The binder covers a patch of loops and short strands on a cytosolic protein from Borreliaceae, centered on a turn carrying a proline and a leucine. The binder is an antibody Fv. All structures and binding effects described here are predicted, not measured.

Target: MEFISLDNVKKQDSPIYYRRVYFADTLYEYKGSREIKKVKFIIEVTPLGERHITIDFVDPLNYPVLSLMMAIKRHVIDLDIKGELP

Starting design: VH: EVQLVESGGGVVQPGRSLRLSCAASGFTFSDYFMHWVRQAPGKGLEWVAVINWDGSEKYYADSVKGRFTISRDNSKSTLYLQMNNLRAEDTAVYYCARDNPYSARPSDNGNFAMGYWGQGTLVTVSS VL: QSVLTQPPSVSAAPGQKVTISCSGSSSNIGRTSVSWYQQLPGTAPKLLIYDDDQRASGIPDRFSGSKSGTSATLGITGLQTGDEADYYCGTVDKSINQRVFGGGTKLTVL

Backbone model:
């Protein structure tokens, strides 16, 4: 299973920066086929300024996705650091 | 208008307990992190504790860890500091402060400032 | 002893410029945002600068903040007698997981 991209990243409106909620489409390869699934990710900032990222598939998958979720998380962190999230 | 009003200060003997309150108004209390900061007479500011918007995360200065507990009741818009086993070095004016999410930056490990402060309540620990 | 070091005092005449330094380390200022606070005699602290260099609402532009490496600086131009106060820097220290203040700097306007 190999992560390829996040596309159509949209931010849910929020009045504060402590918690930012996003929806996106993830493209990945699984058993030789390309899949597109909707994901929700949340970036929360702790009282000491650490980022915690939670990633959920909008529709549950029936196979293990831990490696995919970790790759998506790394990509989200990179986008946030570069200021490339909406 | 944002207002923070501390209460519950007083004179207590060493080893005793005291509970401070901070009544918040003029903003949606449950949206914000909250702090306690103290200042001993003639001394500088010392951060004491912070609590997140729903009370699920709390952090303390080493000087109070294990003795003080920060808590909040969002239905009453009130912040609390339970101070147990008080010592002479805990003598200070205690301020509550609202953390503000001023940063719009994409940077990682940001630090939010304390944008609004109460007037303080004096705690004197004296035998 | 504070992990953030400030000079105990600074002074200058009205109309002049002063700077107040705040020296830290890679575990705090080198990684995290700096804020600055003014405490007038007998009052609660007031936020001046957040996010290293952003002025809080209502703070005049003669107050400025900057950061380089592990040090931060508060600048005050056009000094006025009403600026006489204690000034504190603050940030998070990641090695101890705490918010920390500098020891404070007393500004005297002569």
């Amino acid at each position: 299973m190999e992560f390829i991209s996040l596309d159509n990243v949209k931010k849910q409106d929020s009045p504060i920066y402590y918690r930012r909620v996003y929806f996106a489409d993830t493209l990945y390869e699984y058993k030789g086929s390309r899949e597109i699934k909707k994901v929700k990710f949340i970036i929360e900032v702790t009282p000491l300024g650490e980022r915690h990222i939670t990633i959920d598939f909008v529709d549950p998958l029936n196979y293990p996705v831990l490696s995919l979720m970790m790759a998506i998380k790394r990509h989200v962190i990179d986008l946030d650091i570069k200021g490339e999230l909406p | 208008e944002v207002q923070l009003v501390e209460s519950g200060g007083g004179v207590v003997q060493p080893g005793r307990s005291l509970r401070l309150s901070c009544a918040a108004s003029g903003f949606t209390f449950s949206d914000y992190f909250m702090h306690w900061v103290r200042q001993a007479p003639g001394k500088g500011l010392e951060w004491v504790a912070v609590i997140n918007w729903d009370g699920s995360e709390k952090y303390y200065a080493d000087s109070v860890k294990g003795r003080f507990t920060i808590s909040r009741d969002n239905s009453k818009s009130t912040l609390y500091l339970q101070m147990n086993n008080l010592r002479a070095e805990d003598t200070a004016v205690y301020y509550c402060a609202r953390d503000n999410p001023y940063s719009a930056r994409p940077s990682d490990n940001g630090n939010f400032a304390m944008g609004y402060w109460g007037q303080g309540t004096l705690v004197t620990v004296s035998s | 002893q504070s992990v953030l070091t400030q000079p105990p005092s600074v002074s200058a005449a009205p109309g002049q410029k002063v700077t107040i330094s705040c020296s830290g380390s890679s575990s705090n200022i080198g990684r995290t945002s700096v804020s600055w606070y003014q405490q007038l005699p007998g009052t609660a602290p007031k936020l001046l600068i957040y996010d290293d260099d952003q002025r809080a609402s209502g703070i005049p532009d003669r107050f400025s903040g900057s950061k380089s490496g592990t040090s931060a600086t508060l600048g005050i131009t056009g000094l006025q007698t009403g600026d006489e106060a204690d000034y504190y820097c603050g940030t998070v220290d990641k090695s101890i997981n705490q918010r920390v203040f500098g020891g404070g700097t007393k500004l005297t306007v002569l």

H: and L: mark the binder's heavy and light chains, each numbered sequentially; target residues have no prefix. At the start, H:F33, H:V50, H:N52, H:E57 and H:Y59 surround P47, while H:Y59, L:V92 and L:N97 meet L48. Each trial edits the parent sequence, meaning the best design so far, and is compared with it.

## Trial 1

H:G110I/H:A113G is evaluated for its effect on binding, and the predicted call is favorable. In CDR-H3, H:G110 only grazes L48 and G49, whereas isoleucine rests against V45, G49 and R51. Position H:113 makes no steady contact either way. Added nonpolar surface plausibly explains the gain, though the edits are not separated. Both enter the parent sequence.

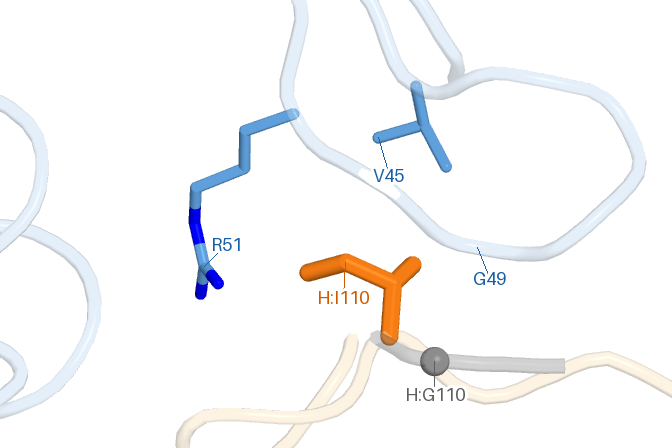
H:G110I beside V45, G49 and R51, with the old side chain gray, the new one orange and target residues blue. In every panel, a dashed line is a polar contact in that particular model; a bond that most other predictions lack is treated as absent in the text.

## Trial 2

When H:I51N/H:S107I is applied, binding is expected to weaken sharply. In the parent sequence, H:I51 of CDR-H2 hardly reaches P47, while H:S107 of CDR-H3 makes backbone hydrogen bonds with R51 and I81. The variant cannot be placed reliably, so its contacts offer no explanation.

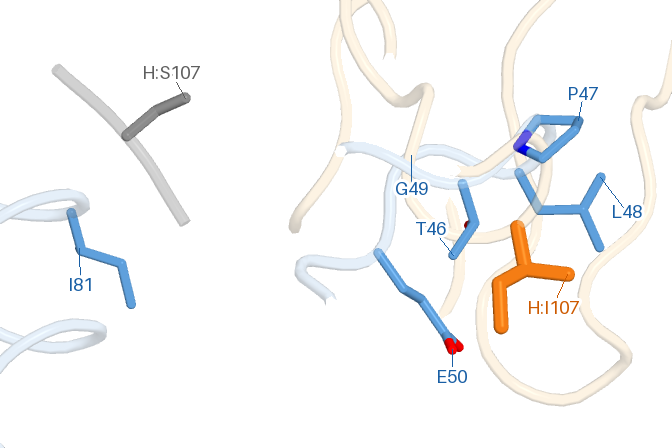
H:S107I overlaid on the earlier pose, near T46 through E50 and I81.

## Trial 3

Next is L:K94R/L:R99G. Predicted verdict: loss. In CDR-L3, L:R94 still touches E50 and bonds to the L48 backbone, but lacks lysine's salt bridge to E50. Glycine at L:99 removes a hydrogen bond to the P47 backbone. H:D108 and H:I110 also lose hold of R51. Conserving a charge need not conserve its pairing.

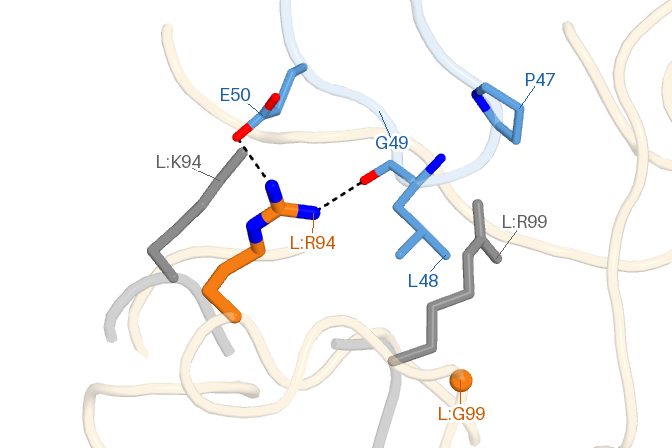
L:K94R/L:R99G with P47, L48, G49 and E50.

## Trial 4

For H:N52Y/H:S107Q, the computed call is strongly unfavorable. H:N52 of CDR-H2 lies against P47, and H:S107 bonds to R51 and I81. A tyrosine ring might crowd the proline, but without a dependable pose this remains conjecture.

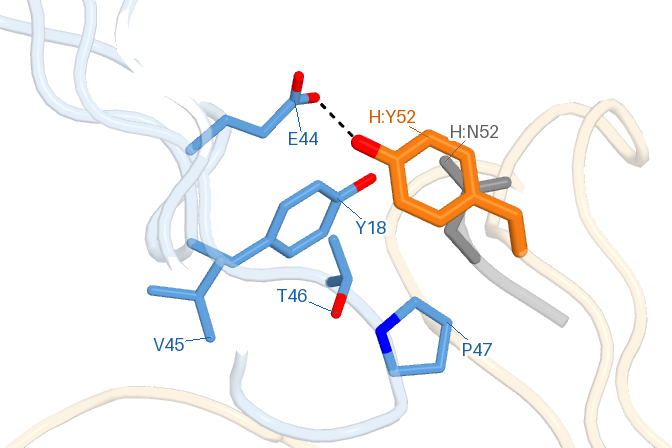
H:N52Y with Y18 and E44 through P47.

## Trial 5

With H:D99R/H:P106S applied, predicted binding falls steeply. In CDR-H3, H:D99 hydrogen-bonds to Y18 and H:P106 leans on G83. No clear binding geometry emerges afterward. Replacing a short acid with a long cation is the more drastic change, though either edit could contribute.

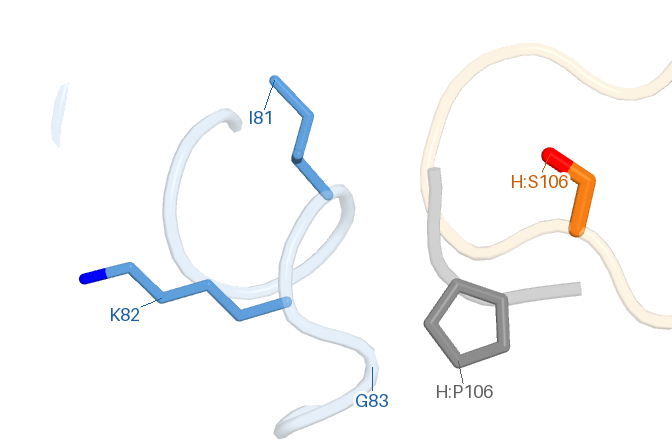
H:P106S overlaid on the earlier pose, near I81, K82 and G83.

## Trial 6

Consider H:F33W/H:D108G. Predicted verdict: a large loss. H:F33 of CDR-H1 spans Y18, T46 and P47, and H:D108 makes a backbone hydrogen bond to R51. The variant's placement is uncertain. Tryptophan may fit the site poorly, and glycine may loosen CDR-H3.

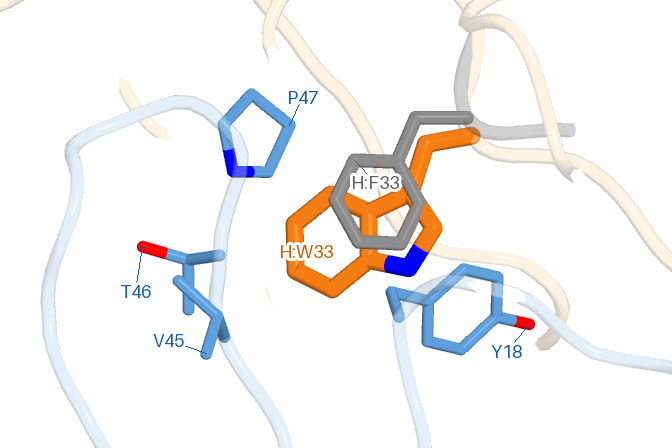
H:F33W with Y18, V45, T46 and P47.

## Trial 7

H:F33L/H:I110V is evaluated, and the prediction is strongly unfavorable. Both edits keep hydrophobic character while trimming side chains, one facing Y18, T46 and P47, the other V45, G49 and R51. No trustworthy pose results, suggesting that hydrophobicity without matching shape is insufficient.

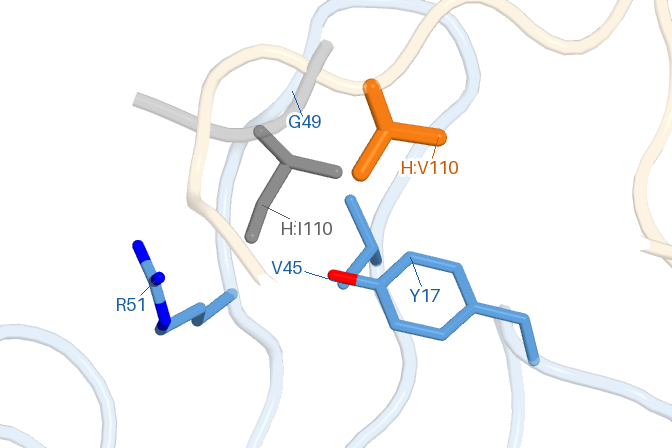
H:I110V with Y17, V45, G49 and R51.

## Trial 8

When H:F33G/H:P106E is applied, binding is expected to weaken greatly. Glycine deletes the ring between Y18 and P47, and glutamate puts a charge where proline meets G83. The model settles on no convincing complex, perhaps because the ring leaves a cavity behind.

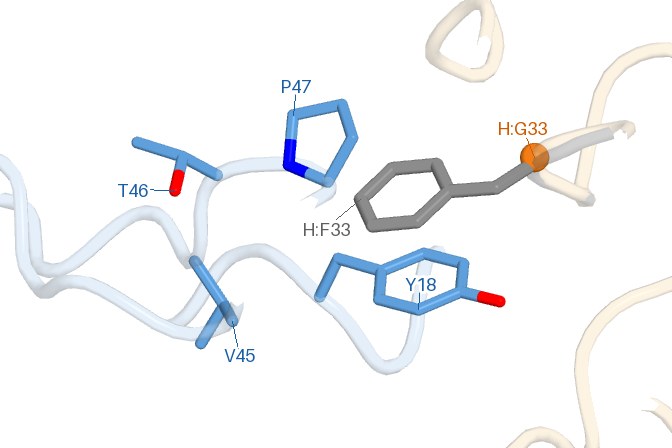
H:F33G overlaid on the earlier pose, with Y18, V45, T46 and P47.

## Trial 9

Now take H:S107I/L:R99A. Predicted verdict: loss. H:I107 keeps the backbone bond to R51 and touches D80, but drops the bond with I81. L:A99 cannot bond to the P47 backbone as arginine does. H:E57 gains T46, while H:W53 loses I16, H:D108 loses R51 and H:I110 loses V45. Since a pose survives here, the collapse in trial 2 probably involves H:I51N.

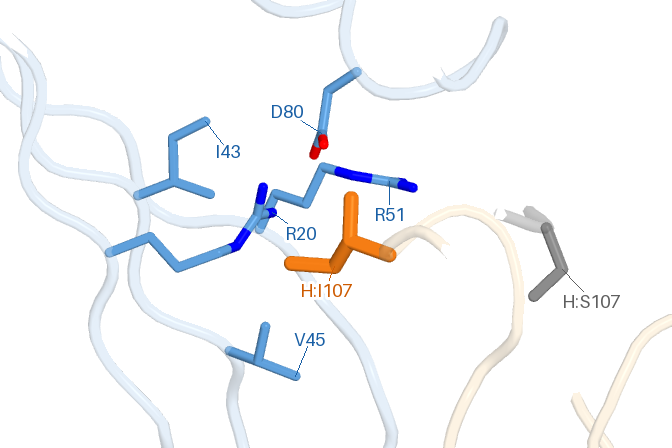
H:S107I with R20, I43, V45, R51 and D80, the old binder overlaid on the new pose.

## Trial 10

For H:N52V/L:R99L, the computed call is strongly unfavorable. Both original residues engage P47, by packing and by a hydrogen bond to its backbone, respectively. Their replacements have no side-chain donors, which may matter, but the pose is too uncertain to tell.

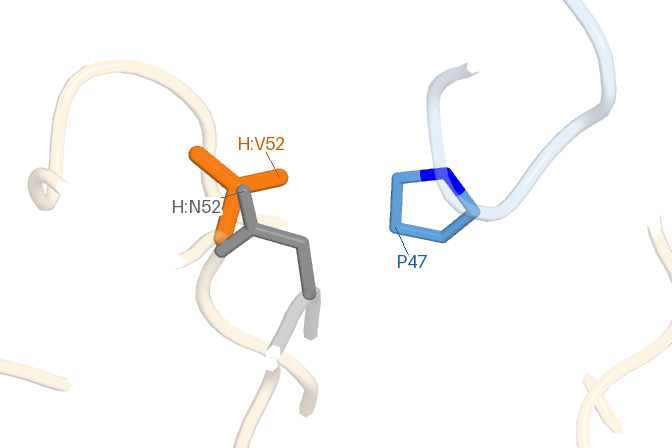
H:N52V beside P47.

## Trial 11

Applying H:V50I/H:N52F is predicted to weaken binding severely. Both CDR-H2 positions already touch P47, and both grow larger. Overfilling the space around the proline is a reasonable guess, as the variant has no reliable placement to inspect.

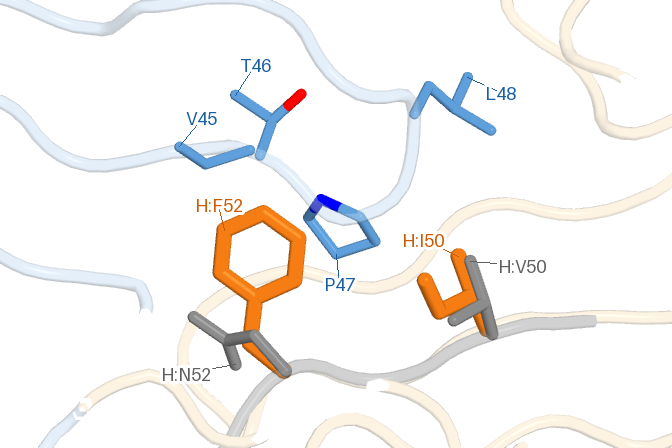
H:V50I/H:N52F overlaid on the earlier pose, with V45 through L48.

## Trial 12

Next is H:I110G/L:Q98A. Predicted verdict: loss. Glycine gives up the packing against V45, G49 and R51, merely brushing V45. Position L:98 in CDR-L3 only skims L48 with either residue. Read alongside trial 1, this points to the isoleucine as useful, although neither trial changes it alone.

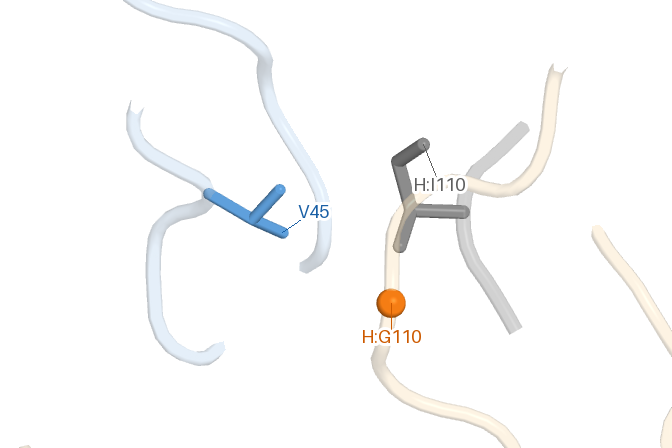
H:I110G beside V45, the old binder overlaid on the new pose.

## Trial 13

H:F33P/H:Y59F is evaluated, and the predicted call is strongly unfavorable. Proline removes the aromatic ring at H:33 and constrains the backbone, while H:Y59, lying over P47 and L48, loses only its hydroxyl. The complex is poorly defined. Earlier losses involving H:F33 make that edit the likelier cause.

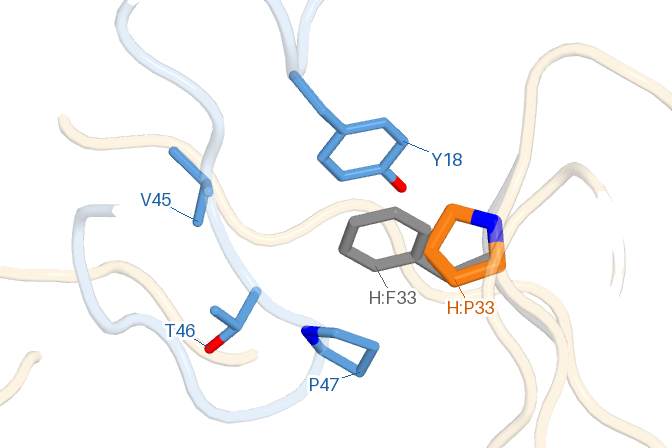
H:F33P overlaid on the earlier pose, with Y18, V45, T46 and P47.

## Trial 14

When H:Y59W/H:P101G is applied, binding is expected to weaken. Tryptophan in CDR-H2 still covers P47 and L48, but glycine in CDR-H3 nearly abandons proline's contacts with Y17 and Y18. H:I110 also slips off G49 and R51, so the rigid proline may help shape the loop.

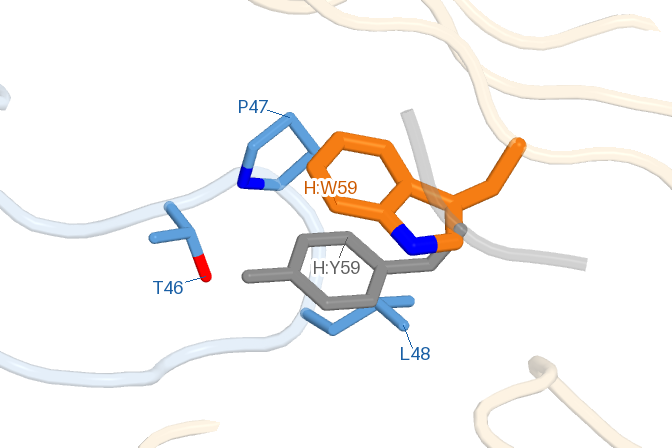
H:Y59W with T46, P47 and L48.

## Trial 15

Consider H:N52M/H:D108F. Predicted verdict: loss. Methionine preserves contact with P47, perhaps because it flexes where rings and valine cannot. H:F108 loses the backbone bond to R51 and scarcely reaches R51 or I81, while H:I110 loses G49. A larger side chain does not guarantee more contact.

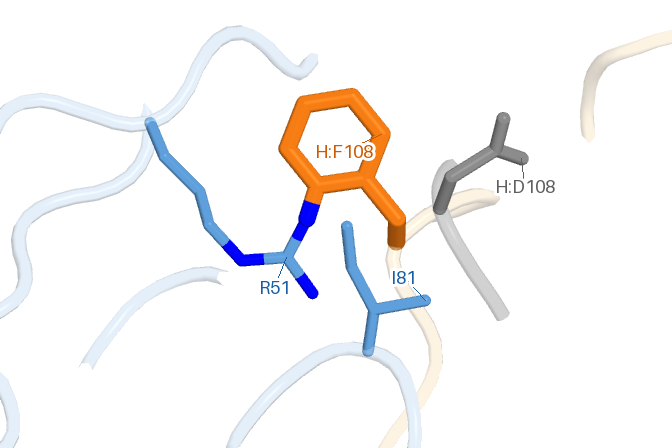
H:D108F with R51 and I81.

## Trial 16

For H:W53I/H:P106A, the computed call is favorable. In CDR-H2, isoleucine keeps tryptophan's contact with Y18 but releases I16. H:A106 leaves G83 and only grazes D80 and I81. Elsewhere, H:F33 gains a backbone hydrogen bond to Y17, H:E57 reaches T46, H:D99 shifts its hydrogen bond from Y18 to Y17, and H:P101 loses Y18. The smaller side chains may let the binder settle toward Y17, though neither edit can be credited alone. Both are kept.

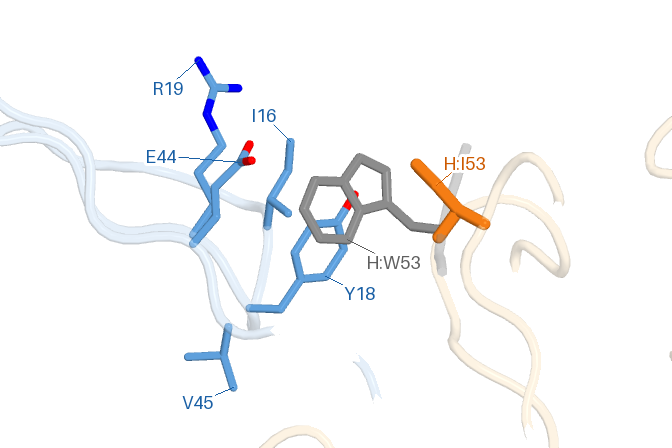
H:W53I with I16, Y18, R19, E44 and V45.

## The design and its target

The best design overall carries H:W53I/H:P106A/H:G110I/H:A113G. It is predicted to bind far better than the start, with moderate confidence in the modelled interface.

Final design: VH: EVQLVESGGGVVQPGRSLRLSCAASGFTFSDYFMHWVRQAPGKGLEWVAVINIDGSEKYYADSVKGRFTISRDNSKSTLYLQMNNLRAEDTAVYYCARDNPYSARASDNINFGMGYWGQGTLVTVSS VL: QSVLTQPPSVSAAPGQKVTISCSGSSSNIGRTSVSWYQQLPGTAPKLLIYDDDQRASGIPDRFSGSKSGTSATLGITGLQTGDEADYYCGTVDKSINQRVFGGGTKLTVL

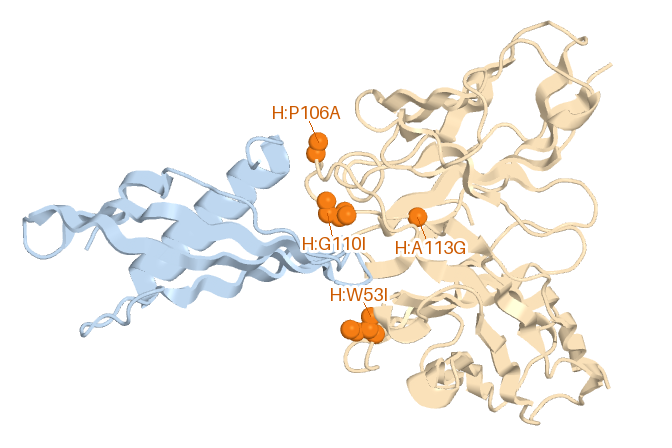
The final complex, with the target pale blue, the binder pale orange and side chains changed from the start as orange spheres.

The predictions favor a close-fitting enclosure around P47 and L48: aromatic rings at H:33 and H:59, compact H:V50 and H:N52, and L:V92 and L:N97 beside the leucine. Along the neighboring strands, they favor a branched hydrophobic isoleucine at H:110, backbone bonds from H:S107 and H:D108 to R51, and lysine at L:94 paired with E50. H:N109 adds hydrogen bonds to the L48 and E50 backbone.

Around the target's tyrosines, the favored design sets H:Y32, H:P101 and H:F112 against Y17, with H:D99 as its polar partner, and H:I53 against Y18. Smaller residues are favored at H:53 and H:106 when introduced together.

The predictions argue against replacing H:F33 or H:N52, or placing glycine at H:101, H:108 or H:110. Every variant replacing L:R99 also fares worse, although its bond to P47 is not among the final contacts. Because all edits come in pairs, these preferences for individual positions remain inferences.